# Mutating an antibody Fv against a Sphingobacterium phage protein

Target, a phage protein from Sphingobacterium (possibly one domain of it): MKKQNSRILDLKEVGFTDLEGNFTAINFDQKDLGNTLFKNAQSIEMDAFAKAIHTDGKAELNEVVEGELISMVQHMYQHRVSQALIETIKKIK

Starting antibody Fv: VH: EVQLQQSGAELVRPGASVKLSCTASGFTSTLGSLHWVKQRPEQGLEWIGRIVLNNGDIRYAPKFQDKATITADTSSNTAYLQLSSLTSEDTAVYYCTRVEFPKGYYLRYWGQGTTLTVSS VL: DIQMTQTTSSLSASLGDRVTISCRASQDIYNVLNWYQQKPDGTVKLLIYYAKRLQSGVPSRFSGSGSGTDYSLTISNLEQEDIATYFCQQEFEPPFTFGGGTKLEIK

Computed backbone of the complex, before any changes:
């Protein structure tokens, strides 16, 4: 049962940490990403997620959205980008 | 209807290289990825690697990093798998499989497989 | 690398039976799991994606369940055409590994 704080994926927190520990954020086009997710959504939950990404650059995660998002990005983006999103999702509690 | 047509069976000598092909026909989308999978006789499936169709990003399984080279020609809707320094361990059926996301549908297609025999 | 384990390599059942094939991941794969059917002639097709979603054109007697690390494929009302080997695959993190397969035979 998920009874803690809302889990939020914020695109500004997605990026790369180099071996020196320096973080570099990925420069997402949040409207383009939101539109891509929305056009390819396979659930009502993903529709809502996509709209929030489009509008706010951040959105609430849940079990349905996590898997659908991870699957889409694995087949759509460069490995570096997909991995950065996945690692961020893993860190969000 | 999308179909994946793979190149014909190959019989090659150890130490040689081979290039297998996989051509998509029918309606296709650039949104998705194409993967190569190995199946040795009476064994399971091994993921070799994949290419993301819209940007050309390639990823290999570590076991195949120095064995396989994946390329694609978007103008002909054809992907290639090149295998180098062939040994008897490379004798297998090689499948291509493609994921597309047209209009919010997850679609996955498989080719018919290409049999590669490495024999001295 | 994520290991996918199908502990049952071979399964024998009668026509009309309900059979369940298990798949375990070595870590949480967030329901990014596919089930495939490989017929004896080598033909492979997708049955289930996102752990539970039925691929278009697949009979409804096939269903998927599970979450986290434990997943299952269920075939209700087993038919002769279901003779095949069934593989799970995770697509959560590359390499996108497969389970070892479960060969289903009709006794």
């Amino acid at each position: 049962m998920k009874k803690q704080n809302s889990r939020i994926l914020d695109l500004k927190e997605v990026g790369f940490t180099d071996l020196e520990g320096n973080f570099t954020a990925i420069n997402f086009d949040q409207k383009d990403l939101g539109n891509t997710l929305f056009k390819n959504a396979q659930s009502i939950e993903m529709d809502a997620f996509a709209k929030a990404i489009h509008t706010d650059g951040k959105a609430e995660l849940n079990e349905v959205v996590e898997g659908e998002l991870i699957s889409m990005v694995q087949h759509m983006y460069q490995h570096r980008v997909s991995q950065a999103l996945i690692e961020t999702i893993k860190k969000i509690k | 209807e999308v179909q994946l047509q793979q190149s014909g069976a190959e019989l090659v000598r150890p130490g040689a290289s081979v290039k297998l092909s996989c051509t998509a026909s029918g309606f296709t989308s650039t949104l998705g990825s194409l993967h190569w999978v190995k199946q040795r006789p009476e064994q399971g499936l091994e993921w070799i690697g994949r290419i993301v169709l819209n940007n050309g990003d390639i990823r290999y399984a570590p076991k195949f990093q120095d064995k396989a080279t994946i390329t694609a020609d978007t103008s002909s809707n054809t992907a290639y798998l090149q295998l180098s320094s062939l040994t008897s361990e490379d004798t297998a059926v090689y499948y291509c499989t493609r994921v597309e996301f047209p209009k919010g549908y997850y679609l996955r297609y498989w080719g018919q497989g290409t049999t590669l025999t490495v024999s001295s | 690398d994520i290991q996918m384990t199908q502990t049952t390599s071979s399964l024998s059942a009668s026509l009309g039976d309900r059979v369940t094939i298990s798949c375990r991941a070595s870590q949480d794969i967030y329901n990014v799991l596919n089930w495939y059917q490989q017929k004896p002639d080598g033909t492979v097709k997708l049955l289930i994606y996102y752990a539970k979603r039925l691929q278009s054109g697949v009979p409804s007697r096939f269903s998927g369940s599970g979450s986290g690390t434990d997943y299952s494929l269920t075939i209700s009302n087993l038919e002769q055409e279901d003779i095949a080997t069934y593989f799970c695959q995770q697509e959560f993190e590359p390499p996108f590994t497969f389970g070892g397969g479960t060969k289903l035979e009709i006794k």

All structures and binding changes here are computed predictions, not measurements.

1. H:D57, in CDR-H2, rests against target Q78 and hydrogen-bonds to the backbone of target H79. (H: and L: mark the antibody's heavy and light chains, unprefixed residues are the target's, and each chain is numbered sequentially.) What does H:D57P do to the starting design?

Prediction: A large loss, with no reliable binding pose. Proline cannot supply the carboxylate's hydrogen bond and also constrains the loop, either of which could be responsible. The starting design remains the current lead.

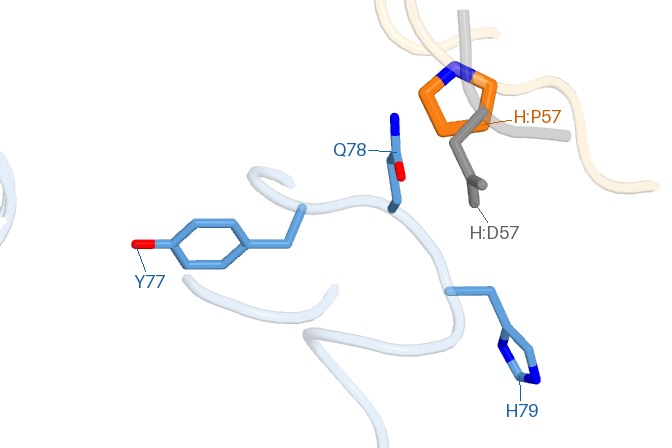
H:D57P beside target Y77, Q78 and H79, with the old side chain gray, the new one orange and target residues blue. In every panel, a dashed line is a polar contact in that particular model; the text goes by what most predictions agree on, which may be fewer bonds.

2. L:F92, in CDR-L3, lies against I70, I86 and K90, and its backbone hydrogen-bonds to Q74. How does L:F92Y fare?

Prediction: A loss. Tyrosine keeps the Q74 bond and adds one to K90, but leaves I86, while L:Y30 loses its packing on E66 and I70. The hydroxyl probably costs more in nonpolar fit than its hydrogen bond repays.

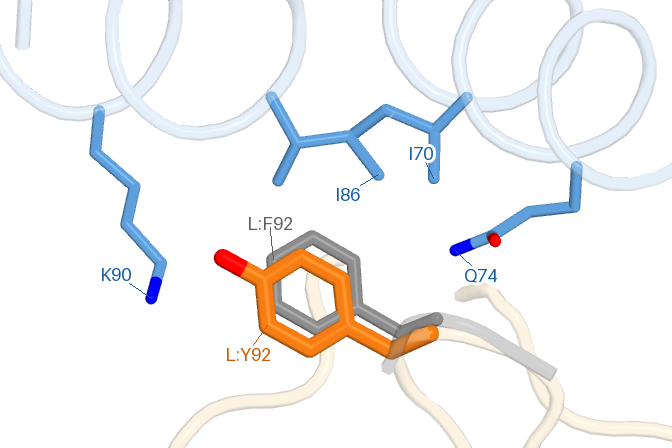
L:F92Y with target I70, Q74, I86 and K90.

3. H:Y106, in CDR-H3, has no consistent contact with the target. What follows from H:Y106D?

Prediction: No appreciable change, so the lead stands. Aspartate only grazes Q42, and L:Y30 picks up contact with K90. This position seems too peripheral for the swap to matter.

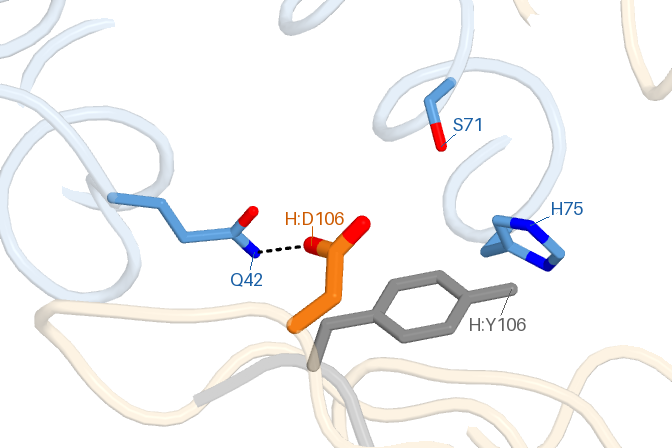
H:Y106D with target Q42, S71 and H75.

4. H:G32, in CDR-H1, brushes H75, and H:K103, in CDR-H3, brushes N40. What is the effect of H:G32D + H:K103G?

Prediction: The loss is large, and no convincing pose emerges. Aspartate may crowd a spot suited to glycine, or the new glycine may loosen CDR-H3. The variant cannot separate these possibilities.

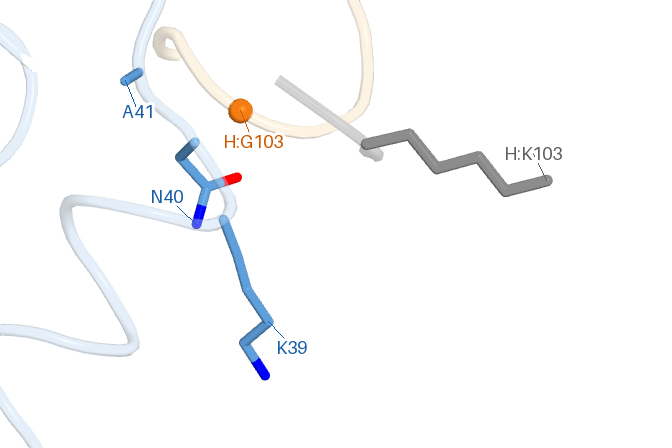
H:K103G near target K39, N40 and A41, with the variant overlaid on the earlier design's pose.

5. H:F101, in CDR-H3, sits against N40, M72 and H75, while L:F96, in CDR-L3, meets Q74. How does H:F101L + L:F96I compare with the current lead?

Prediction: A large loss, leaving the pose uncertain. Both replacements are hydrophobic, but they are smaller and lack a flat ring, so they may underfill the interface. Neither can be blamed alone from this result.

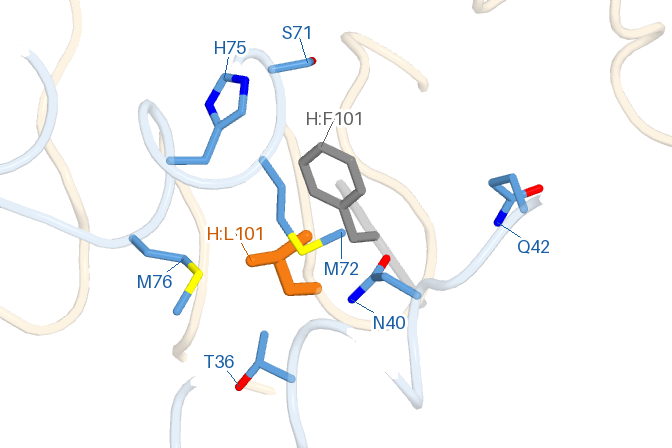
H:F101L with target T36, N40, Q42, S71, M72, H75 and M76.

6. What happens with L:F96V alone, replacing the ring that touches Q74?

Prediction: This single mutation brings a large loss and no dependable pose. The ring probably supports Q74 and, as is common at this position, the junction of the heavy and light chains. A similar defect could explain variant 5, leaving the cost of H:F101L unknown.

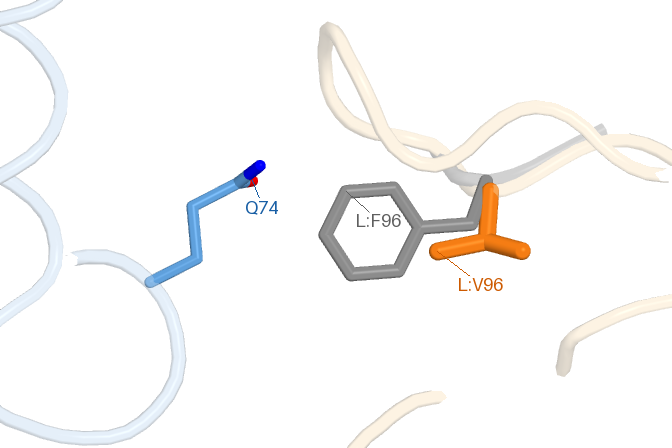
L:F96V with target Q74.

7. H:G104, in CDR-H3, lightly touches N40 and Q42, and L:N31, in CDR-L1, has no stable target contact. What does H:G104L + L:N31R do?

Prediction: Essentially no change, and neither mutation is kept. The backbone of H:L104 hydrogen-bonds to Q42, L:R31 forms a salt bridge with E63, and H:H35 gains a hydrogen bond to H75. These polar contacts may only repay the cost of displacing water, or the mutations may offset each other.

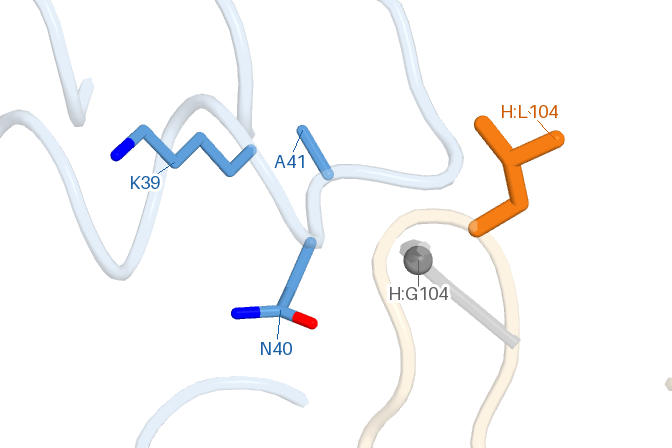
H:G104L with target K39, N40 and A41.

8. L:Y50, in CDR-L2, leans on E68 in a target helix. What comes of L:Y50N?

Prediction: A gain, making this variant the current lead. Asparagine only skims G67, E68 and S71, but framework residue L:Y49 now packs against Q42, and L:Y30 against K90. A small polar side chain may suit the acidic E68 better than a bulky ring and let its neighbours settle closer.

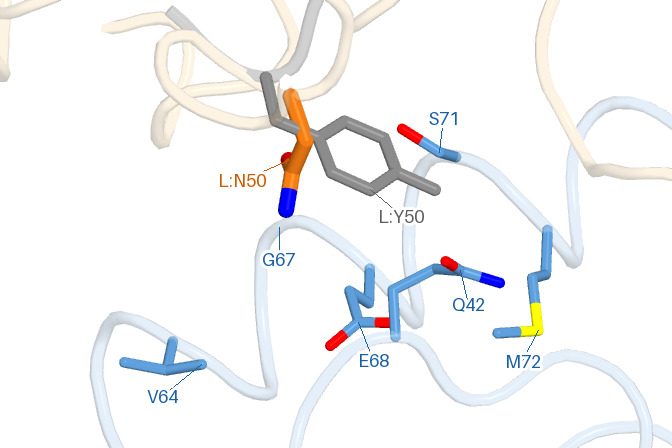
L:Y50N with target Q42, V64, G67, E68, S71 and M72.

9. H:G32 makes slight contact with H75, as does H:R50, in CDR-H2, with Q74 and H79. How does H:G32L + H:R50F perform?

Prediction: A large loss. Leucine still only grazes H75 and phenylalanine only Q74, while H:R59 gains a hydrogen bond to H79. The contacts do not explain the drop. Both variants replacing H:G32 do badly, hinting that space is tight there, though each carries another mutation.

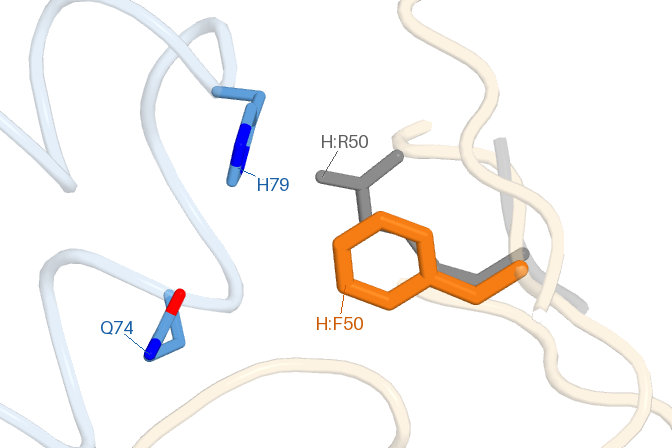
H:R50F with target Q74 and H79.

10. In CDR-H3, H:P102 skims K39 and N40, while H:Y105 packs against Q42, E68, S71 and M72 and hydrogen-bonds to E68. What results from H:P102G + H:Y105S?

Prediction: The pair yields a gain and joins L:Y50N in the current lead. Both new residues hydrogen-bond to Q42 through their backbones. H:K103 now lies against K39 and bonds to the backbones of F38 and K39, although the L:Y30–K90 and L:Y49–Q42 packing disappears. Shedding a rigid proline and a bulky ring probably lets CDR-H3 fit along this stretch of target. The credit belongs to the pair.

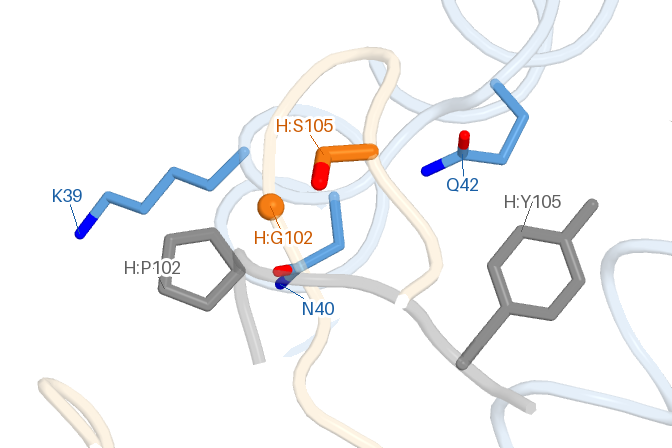
H:Y105S and H:P102G near target K39, N40 and Q42, with the earlier binder overlaid on the variant's pose.

11. In the current lead, L:N31 just reaches E63. What does L:N31Y do?

Prediction: A loss, even though tyrosine packs against E63 and hydrogen-bonds to it, and L:Y30 regains K90. The contacts offer no clear cause. As in variant 7, engaging E63 comes with no predicted benefit.

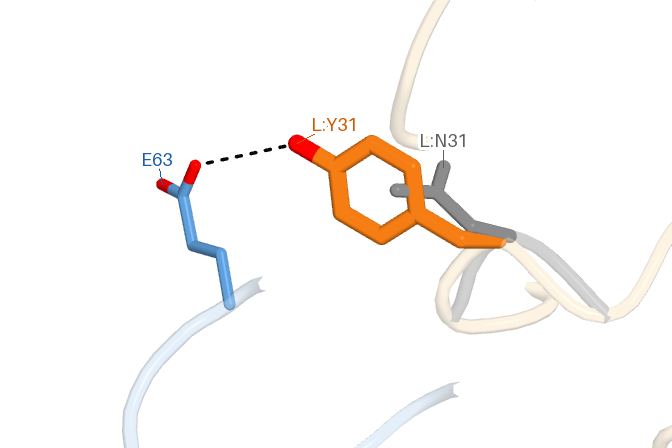
L:N31Y with target E63.

12. H:L31, in CDR-H1, rests on M76. How does H:L31F fare?

Prediction: About level with the current lead, and not adopted. The ring keeps M76 and extends to T36, K39 and N40, but L:Y49 and L:R53 lose their hydrogen bonds to Q42. The wider packing may simply balance those lost bonds.

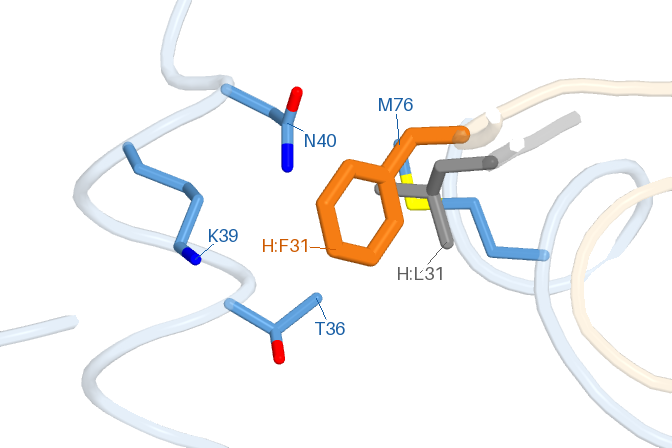
H:L31F with target T36, K39, N40 and M76.

13. H:L31 contacts M76, while H:K103 packs against K39, bonds to the F38 and K39 backbones and forms a salt bridge with D47. What is the outcome of H:L31F + H:K103Y?

Prediction: A loss. H:F31 touches T36 and M76, and H:Y103 retains only the K39 packing. The backbone bonds from H:G102 to Q42 and H:G104 to A41 also vanish, despite added light-chain contacts with Q42, S71 and K90. Since H:L31F alone is neutral, H:K103Y is the likely cause: tyrosine lacks the positive charge that appears to anchor the loop.

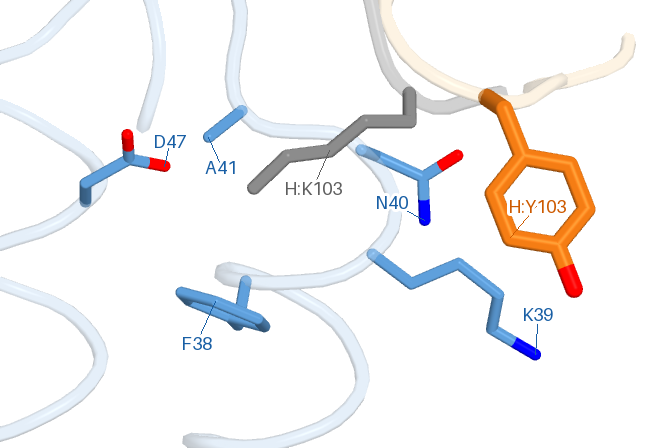
H:K103Y with target F38, K39, N40, A41 and D47.

14. H:S105 bonds through its backbone to Q42, and L:V32, in CDR-L1, fits against G67, I70 and S71. What does H:S105K + L:V32Y bring?

Prediction: A large loss, with no trustworthy pose. Tyrosine may be too big where valine approaches the helix at G67, and lysine may disturb CDR-H3. Their separate effects are unknown.

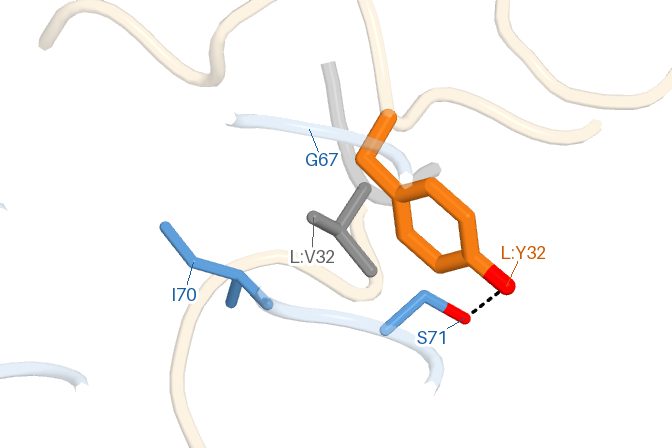
L:V32Y with target G67, I70 and S71.

15. H:N55, in CDR-H2, lightly touches M76, Y77 and Q78, and H:G104 shares a backbone hydrogen bond with A41. How does H:N55D + H:G104T compare?

Prediction: The result is a loss. Aspartate bonds to the Q78 backbone, and the light chain adds contacts with Q42 and S71. However, threonine merely brushes N40, and the hydrogen bonds to F38, K39, A41 and Q42 from H:K103, H:G104 and H:G102 disappear. Threonine may distort the loop, though it is not tested alone. Leucine was tolerated here in variant 7, before CDR-H3 made these bonds.

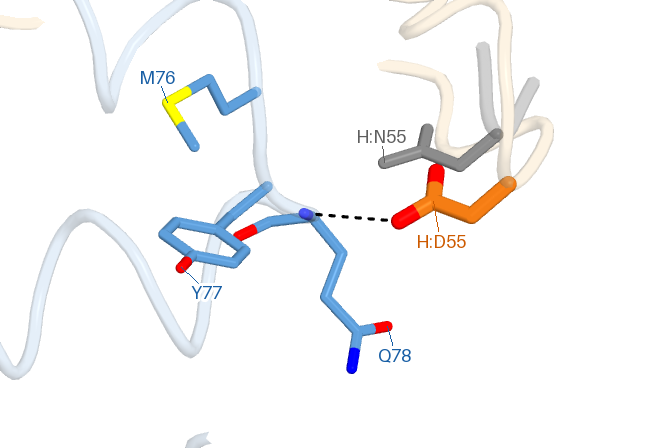
H:N55D with target M76, Y77 and Q78.

16. H:D57 touches Q78 and bonds to the H79 backbone, while L:Y30, in CDR-L1, lies on E66 and I70. What happens with H:D57Y + L:Y30T?

Prediction: A large loss. Both new residues keep their packing partners, but the H79 bond goes, as do the H:F101–M76 packing and the L:E91–H75 hydrogen bond. A new H:R50 bond to the Q74 backbone and relief of the like-charge pairing of L:E93 with E87 do not compensate. Together with variant 1, this suggests that the aspartate matters, although L:Y30T may contribute.

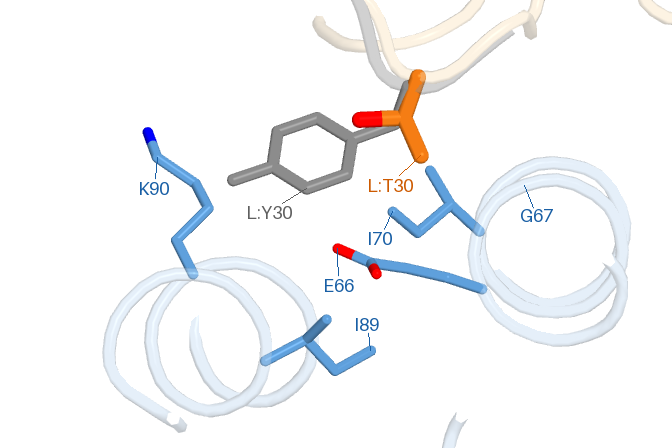
L:Y30T with target E66, G67, I70, I89 and K90.

The best design is variant 10, carrying L:Y50N + H:P102G + H:Y105S. It shows a large predicted gain over the start and has a confidently modelled interface.

Final sequence: VH: EVQLQQSGAELVRPGASVKLSCTASGFTSTLGSLHWVKQRPEQGLEWIGRIVLNNGDIRYAPKFQDKATITADTSSNTAYLQLSSLTSEDTAVYYCTRVEFGKGSYLRYWGQGTTLTVSS VL: DIQMTQTTSSLSASLGDRVTISCRASQDIYNVLNWYQQKPDGTVKLLIYNAKRLQSGVPSRFSGSGSGTDYSLTISNLEQEDIATYFCQQEFEPPFTFGGGTKLEIK

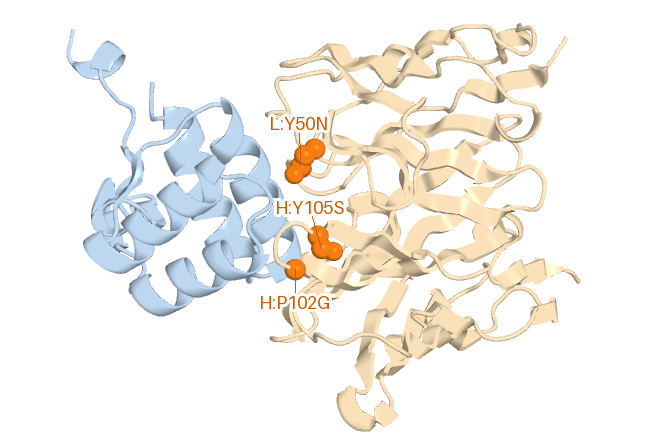
The final complex, with the target pale blue, the binder pale orange and side chains that differ from the start as orange spheres.

The predictions favor a binder that covers the target's helical face from E66 to H79 while following the F38–Q42 stretch with CDR-H3. Around H75 and M76, the modelled interface uses nonpolar packing from H:L31, H:V52, H:V99 and H:F101, with hydrogen bonds to H75 from H:S33 and L:E91. The best support for specific side chains is for phenylalanine at L:96 against Q74, phenylalanine at L:92 against I70, I86 and K90, and lysine at H:103 near F38 and D47. Aspartate at H:57 also appears well matched to the H79 backbone.

Elsewhere the predictions favor compact residues: asparagine at L:50 near E68, and glycine at H:102 together with serine at H:105, whose backbones reach Q42. On the weaker evidence of paired mutations, they also favor keeping H:G32, H:G104 and L:V32 small. They argue against shrinking L:F96, adding a hydroxyl to L:F92, placing proline at H:57 or pursuing E63, and against any new contact that comes at the expense of the hydrogen bonds along CDR-H3.